Q: The target is a STAS domain-containing protein from Alphaproteobacteria, and the binder is an 89-residue minibinder.

Target sequence: MGMKSDMAATVSLPPVLDITAAAPLAADLMAARGKDVSVDGSKVEKIGAQCIQVLLSAVATWVNDGMEFELARPSPVLVERLGIAGLEPANFSARNA

Starting design: SPEEDFEERARGLGKDSPTAPPGAIPIARVLLNMAKNLKKLGRLTKEEVEDIREAYELVKSILEKKANEEQRKEYTPIFEEIEKILREA

Here is the predicted structure of the unmutated complex.
Amino acid sequence: MGMKSDMAATVSLPPVLDITAAAPLAADLMAARGKDVSVDGSKVEKIGAQCIQVLLSAVATWVNDGMEFELARPSPVLVERLGIAGLEPANFSARNA
Amino acid sequence: SPEEDFEERARGLGKDSPTAPPGAIPIARVLLNMAKNLKKLGRLTKEEVEDIREAYELVKSILEKKANEEQRKEYTPIFEEIEKILREA
């Protein structure tokens, strides 16, 4: 557990994370549940409150499961939007919780 | 049902928990920060208000159903401030 080459799943965030993306994002994260997960944020061009909520809820779920969660390579837009919400990329890490 | 619980938690519902999920009050605080900061920046558009309101209504539903008294005291001022900002937008 915790070794990248072993059991980590990857979830790639799409460029547009508006309200219509919240359910598909939740489904993609659910499919990775039970494994350490790396969420790739490098392509994000837009993100709304509901998708931020989904990501926060996912972190809490991985913490409760005792599995690692990370937000990898957050795009400049993603970092800026998180900052508006009072958040940093590090807030999306199981090891911080 | 693990899939149902995760989807509900991911959307802020947490319906199967005997208390509000641990993330619900922090999520409400994040929504407040978004509303406040977008308003300060002059970027609280109709689209942003609708997005924040829908997320807020989900979190509110969960907390009003499942929060204990201590949690209610904690979230009430957060909700009041969110409501004020969204009403004025």

How does this design sit on the target?

A: Three helices make contact. Helix 1 rests F6 among the target's L29, M30 and W62. Helix 2 lays I27, V30, M34 and L38 along a nonpolar stretch that includes target L56, I52 and I84. Helix 3 adds salt bridges, from E47 to target K46 and from E48 to target R81. These structures and all the binding effects, however plausible, are computed rather than measured.

Q: What does L38->M do in the binder's helix 2?

A: It ranks lower, so the starting design stays the parent sequence. Leucine packs against target I84, whereas methionine only grazes target R81. The branched side chain probably fits that surface better.

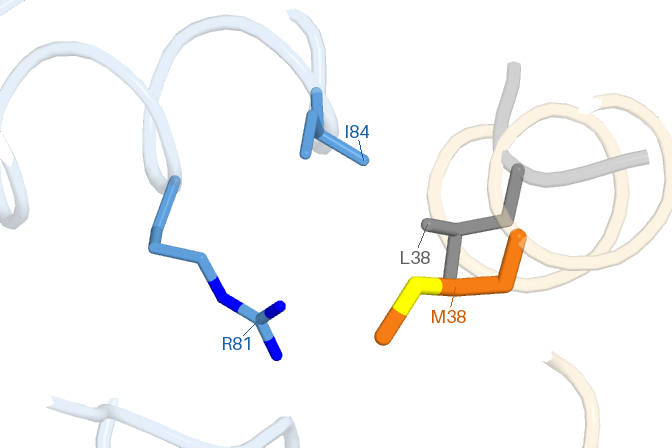
L38->M near target R81 and I84, with the old side chain gray, the new one orange and target residues blue. Throughout, dashed lines are the polar contacts of just the one model drawn; a bond that most other predictions lack is treated as absent in the text.

Q: What about R11->Q with N37->Y?

A: That is a large predicted loss. Position 11, in helix 1, makes only glancing contact either way. In helix 2, N37 hydrogen-bonds to the backbone of target I84, and tyrosine keeps the packing there but loses the bond. That is a likely cause, though the two mutations are not separated.

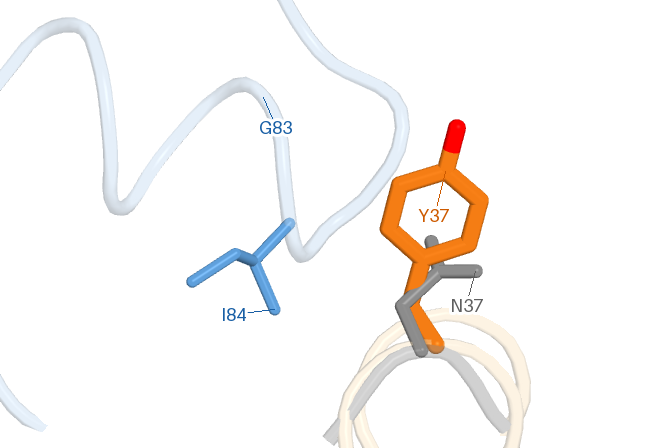
N37->Y beside target G83 and I84.

Q: And R9->V with E48->H?

A: The calculation disfavors the pair. In helix 1, valine escapes the like charge of target R33 and packs against target M30 and S57, but gives up hydrogen bonds to target S57 and T61. Histidine loses the salt bridge to target R81. Either loss of polar contacts could be responsible.

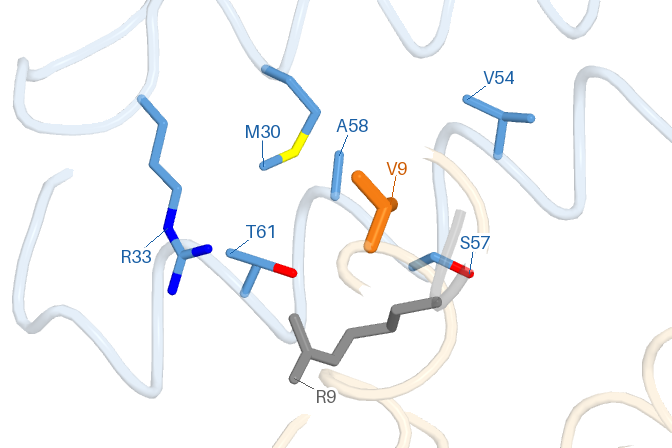
R9->V with target M30, R33, S57 and T61.

Q: How does M34->F fare?

A: It is superior by the score and becomes the parent sequence. Methionine already touches target A49, I52 and A85, and phenylalanine keeps these while also reaching target R81 and I84. The broad, rigid ring appears to fill this largely nonpolar site more completely. Elsewhere, binder G12 gains a backbone hydrogen bond to target S57.

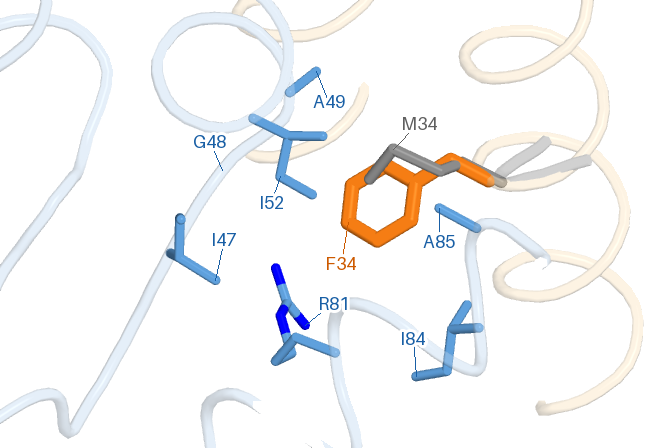
M34->F among target A49, I52, R81, I84 and A85.

Q: On that parent sequence, what comes of L13->R with L38->V?

A: The design ranks far lower. Position 13, in helix 1, trades a faint contact with target S57 for one with target V63, and the shorter valine scarcely reaches target I84. The binder shifts, and its N37 also stops packing against that isoleucine. This fits a need for leucine at 38, although the arginine may contribute.

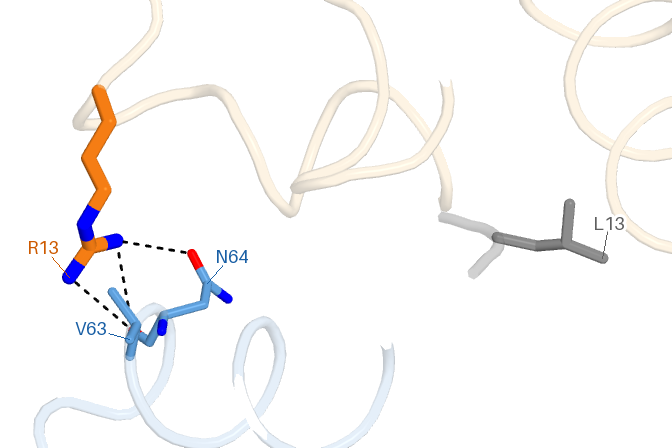
L13->R near target V63 and N64, with the old binder laid onto the new pose.

Q: What happens with V30->I and N37->Y?

A: They are strongly disfavored by the calculation. Tyrosine again loses the hydrogen bond to the backbone of target I84. The pose changes, and position 30 leaves target L56 and L87 for target A49 and Q53. Both designs carrying Y37 fall sharply, which casts suspicion on it, but neither tests it alone.

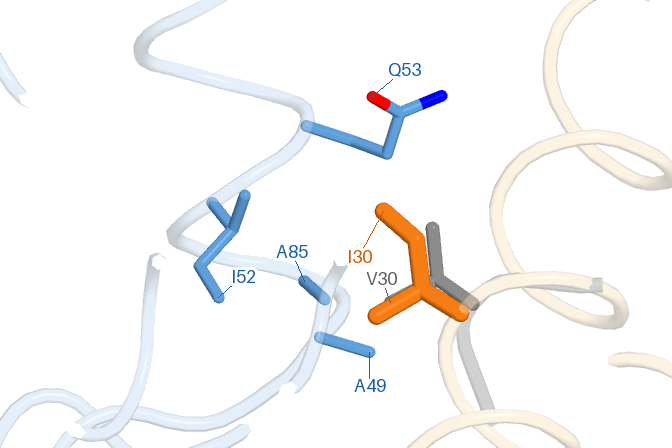
V30->I near target A49 and Q53, with the old binder overlaid on the new pose.

Q: How about R43->M with I62->L?

A: The rank is about the same, and the parent sequence stays. In a binder loop, R43 pairs with target E80 but also lies near the positive target R81. Methionine removes both the attraction and the repulsion, which may cancel out. Position 62, in helix 3, has no lasting target contact with either side chain.

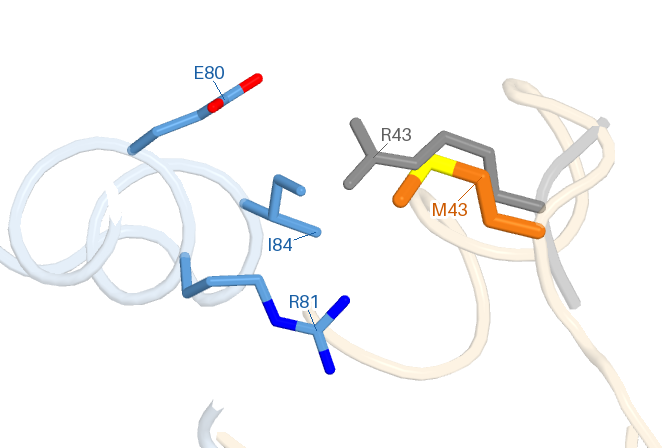
R43->M with target E80, R81 and I84.

Q: What is the result of R9->H with I27->T?

A: This design is inferior by the score. Histidine keeps the backbone hydrogen bond to target S57 and avoids the like charge of target R33. Threonine still touches target Q53 but loses target L56. A polar group may suit this packing position poorly, though the histidine could matter too.

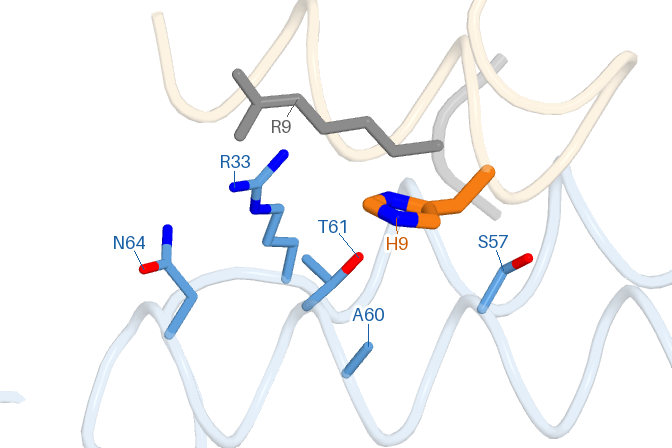
R9->H near target R33, S57 and T61.

Q: And E3->M together with F34->L?

A: The result is a predicted loss. Position 3, in helix 1, gives up only a light touch on target M30. Leucine at 34 keeps target A49, I84 and A85 but loses target I52 and R81, and the binder moves. Like methionine, it seems unable to span the site as the ring does.

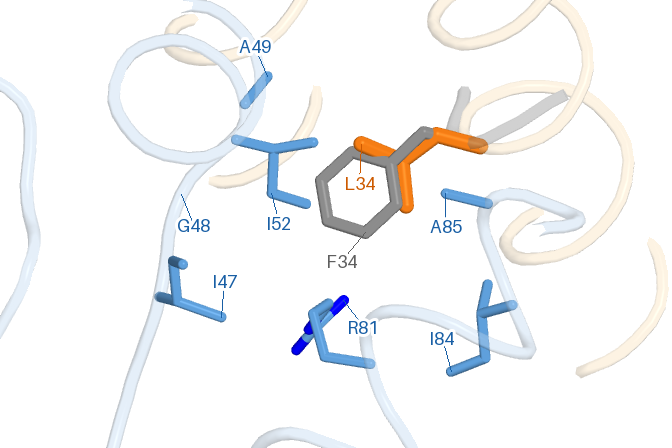
F34->L among target A49, I52, R81, I84 and A85.

Q: What do F6->E and A10->E do in helix 1?

A: They leave the ranking essentially unchanged and are not kept. F6 packs against target L29, M30 and W62, among others, and A10 against target A26. In the shifted pose, neither glutamate holds a contact. The contacts do not explain why losing so much packing costs so little.

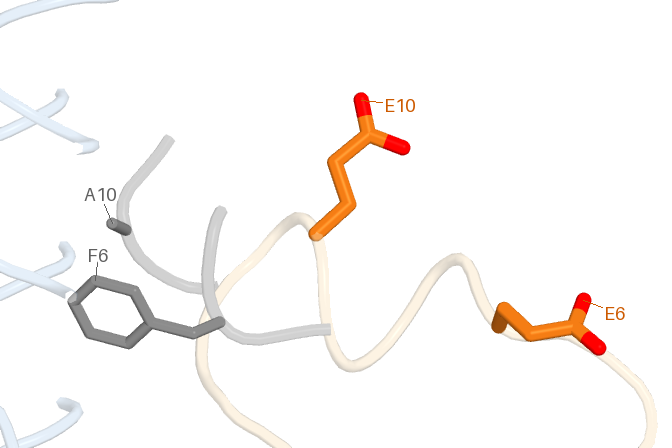
F6->E and A10->E, with the old binder laid onto the new pose and no target residue close enough to draw.

Q: What about E7->N in the same helix?

A: There is no clear predicted gain or loss, and neither side chain engages the target. The bond between binder G12 and target S57 disappears, which suggests that it contributes little.

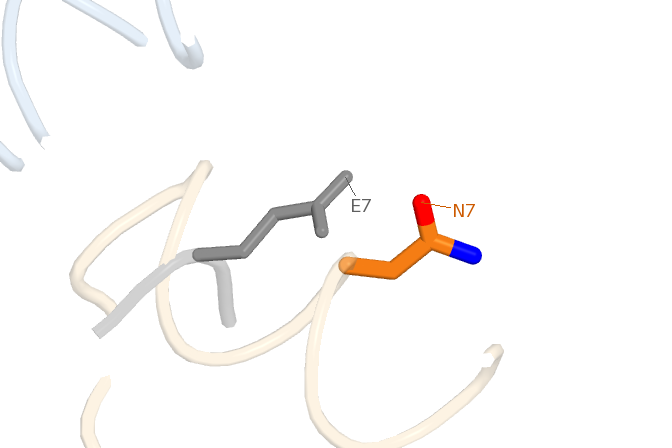
E7->N, with the old binder overlaid on the new pose and no target residue within drawing range.

Q: And E50->M in helix 3?

A: It ranks about level with the parent sequence, which is retained. Glutamate only brushes target I19, and methionine finds no stable partner, so its nonpolar surface apparently goes unused.

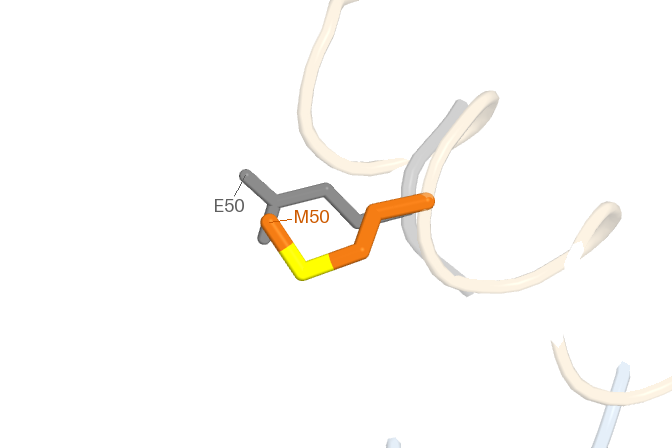
E50->M, with no target residue near enough to show.

Q: How does F6->E fare alongside I27->V?

A: The calculation has no real preference, so neither is carried forward. Position 6 again loses its packing as the binder shifts. Valine keeps target Q53 and loses target L56, just as threonine does. That lost contact alone therefore seems not to explain the threonine design, leaving polarity or the accompanying H9 as candidates.

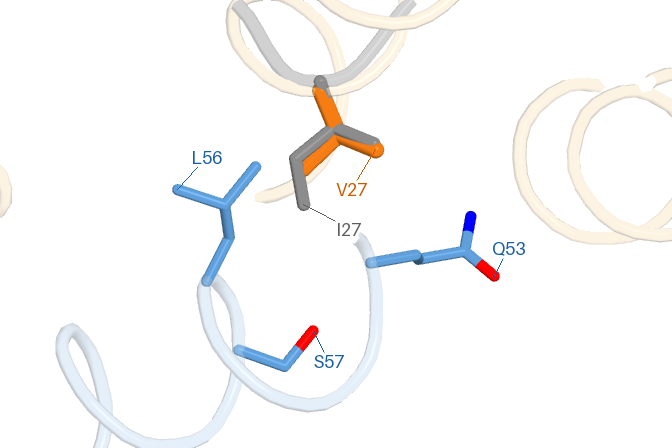
I27->V beside target Q53, L56 and S57.

Q: What follows from G12->L with G23->V?

A: The pair is a predicted gain and forms the new parent sequence. In helix 1, G12 offers only its backbone bond to target S57. Leucine packs among target A26, L29, M30, V54, S57 and A58, with a backbone hydrogen bond to target T61. In helix 2, valine reaches target A60 where glycine has no steady contact.

The binder also settles differently, bringing D5 onto target A23, E8 onto target A27 and R9 into a hydrogen bond with target Q50. Burying more nonpolar surface is a likely reason for the gain, but the credit belongs to the pair.

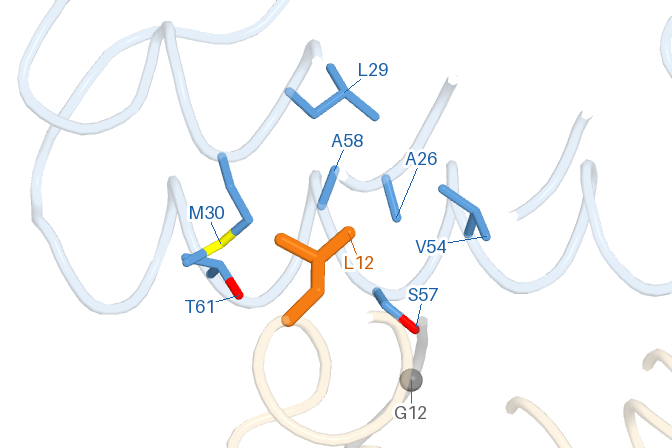
G12->L among target A26, L29, M30, V54 and A58, with the old binder laid onto the new pose.

Q: From there, what does E50->K do?

A: It makes little difference by the score and is not kept. In this pose, both glutamate and lysine lie against target I19. The sign of the charge seems unimportant beside that uncharged neighbor.

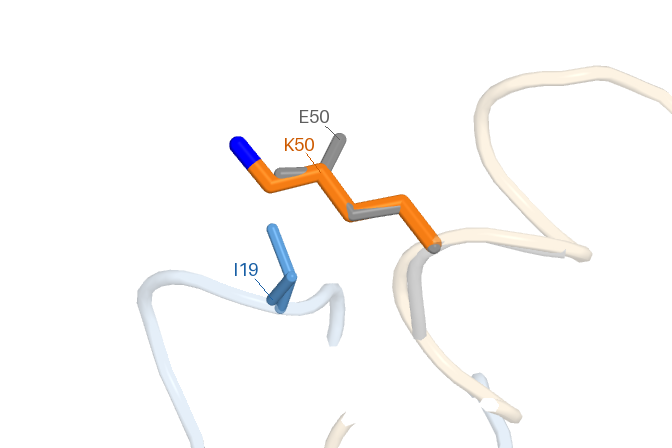
E50->K beside target I19.

Q: And the same swap nearby, E48->K?

A: That design is far inferior by the score. The salt bridge to target R81 is gone, and lysine makes no steady contact, plausibly because the arginine repels it. This single mutation supports the need for an acid at 48, as the earlier design with histidine suggests.

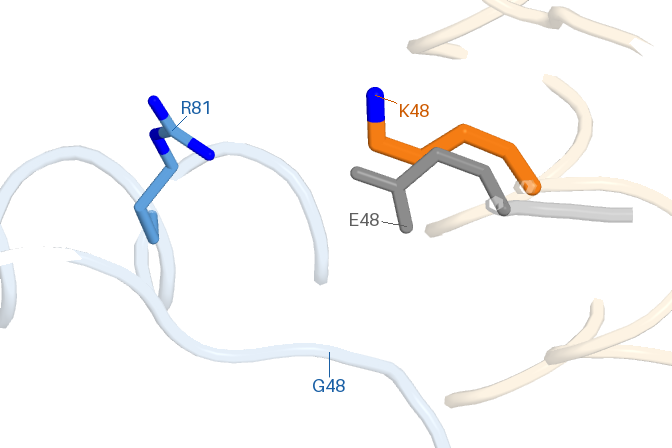
E48->K near target G48 and R81.

Q: What about E8->I with N33->L?

A: The calculation favors them, and both enter the parent sequence. In helix 1, E8 touches target A26 and A27, and isoleucine extends this to target A23 and M30. In helix 2, leucine packs against target A85 as asparagine does. Both put nonpolar side chains against nonpolar surface, which probably lowers the cost of shedding water, though their separate shares are unknown.

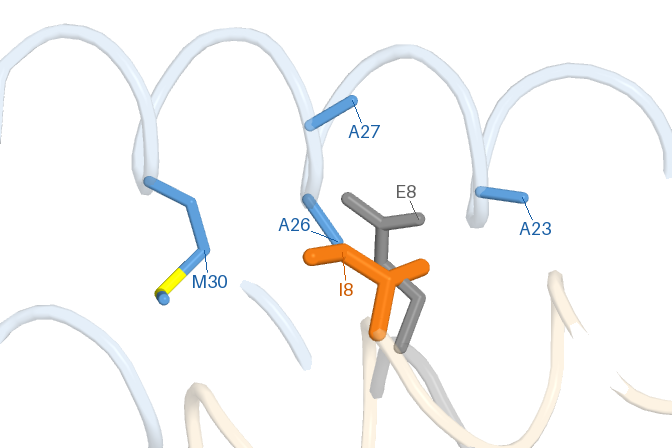
E8->I against target A23, A26, A27 and M30.

Q: Which design is best overall?

A: The one just described, which carries E8->I, G12->L, G23->V, N33->L and M34->F. It ranks far higher than the start, and its interface is predicted with confidence.

Final design: SPEEDFEIRARLLGKDSPTAPPVAIPIARVLLLFAKNLKKLGRLTKEEVEDIREAYELVKSILEKKANEEQRKEYTPIFEEIEKILREA

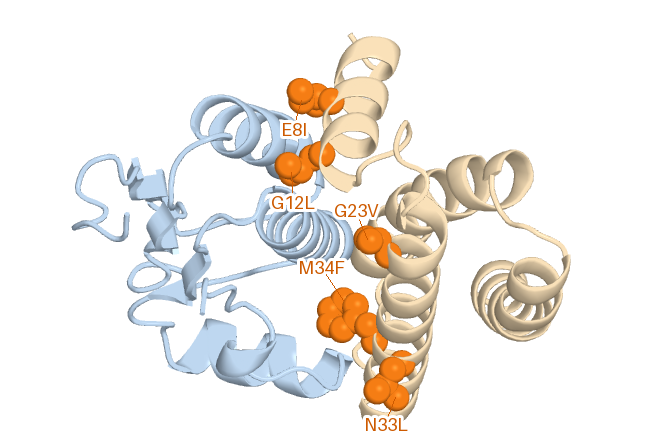
The whole final complex, with the target pale blue, the binder pale orange and side chains that differ from the start as orange spheres.

Q: What does this target want from a binder?

A: The predictions favor close nonpolar packing in two areas. Around target A49, I52, I84 and A85, they prefer phenylalanine at binder position 34 and leucine at 38. Around target A26 and M30, they favor binder I8 and L12, each supported only as part of a pair, with L33 and V23 respectively. Binder I27 and V30 cover target L56 in between.

Specific polar contacts flank this packing. The clearest preference is for an acid at binder position 48, facing target R81. Asparagine at 37, bonded to the backbone of target I84, probably matters as well.

The predictions argue against lysine at 48 and methionine at 34 or 38. With less certainty, because they come in pairs, they also disfavor leucine at 34, tyrosine at 37, valine at 38, threonine at 27 and replacing R9. Binder positions 7, 43, 50 and 62 tolerate the mutations tried, as do 6 and 10 before L12 and V23 arrive, so even an extensive modelled contact need not add to predicted binding.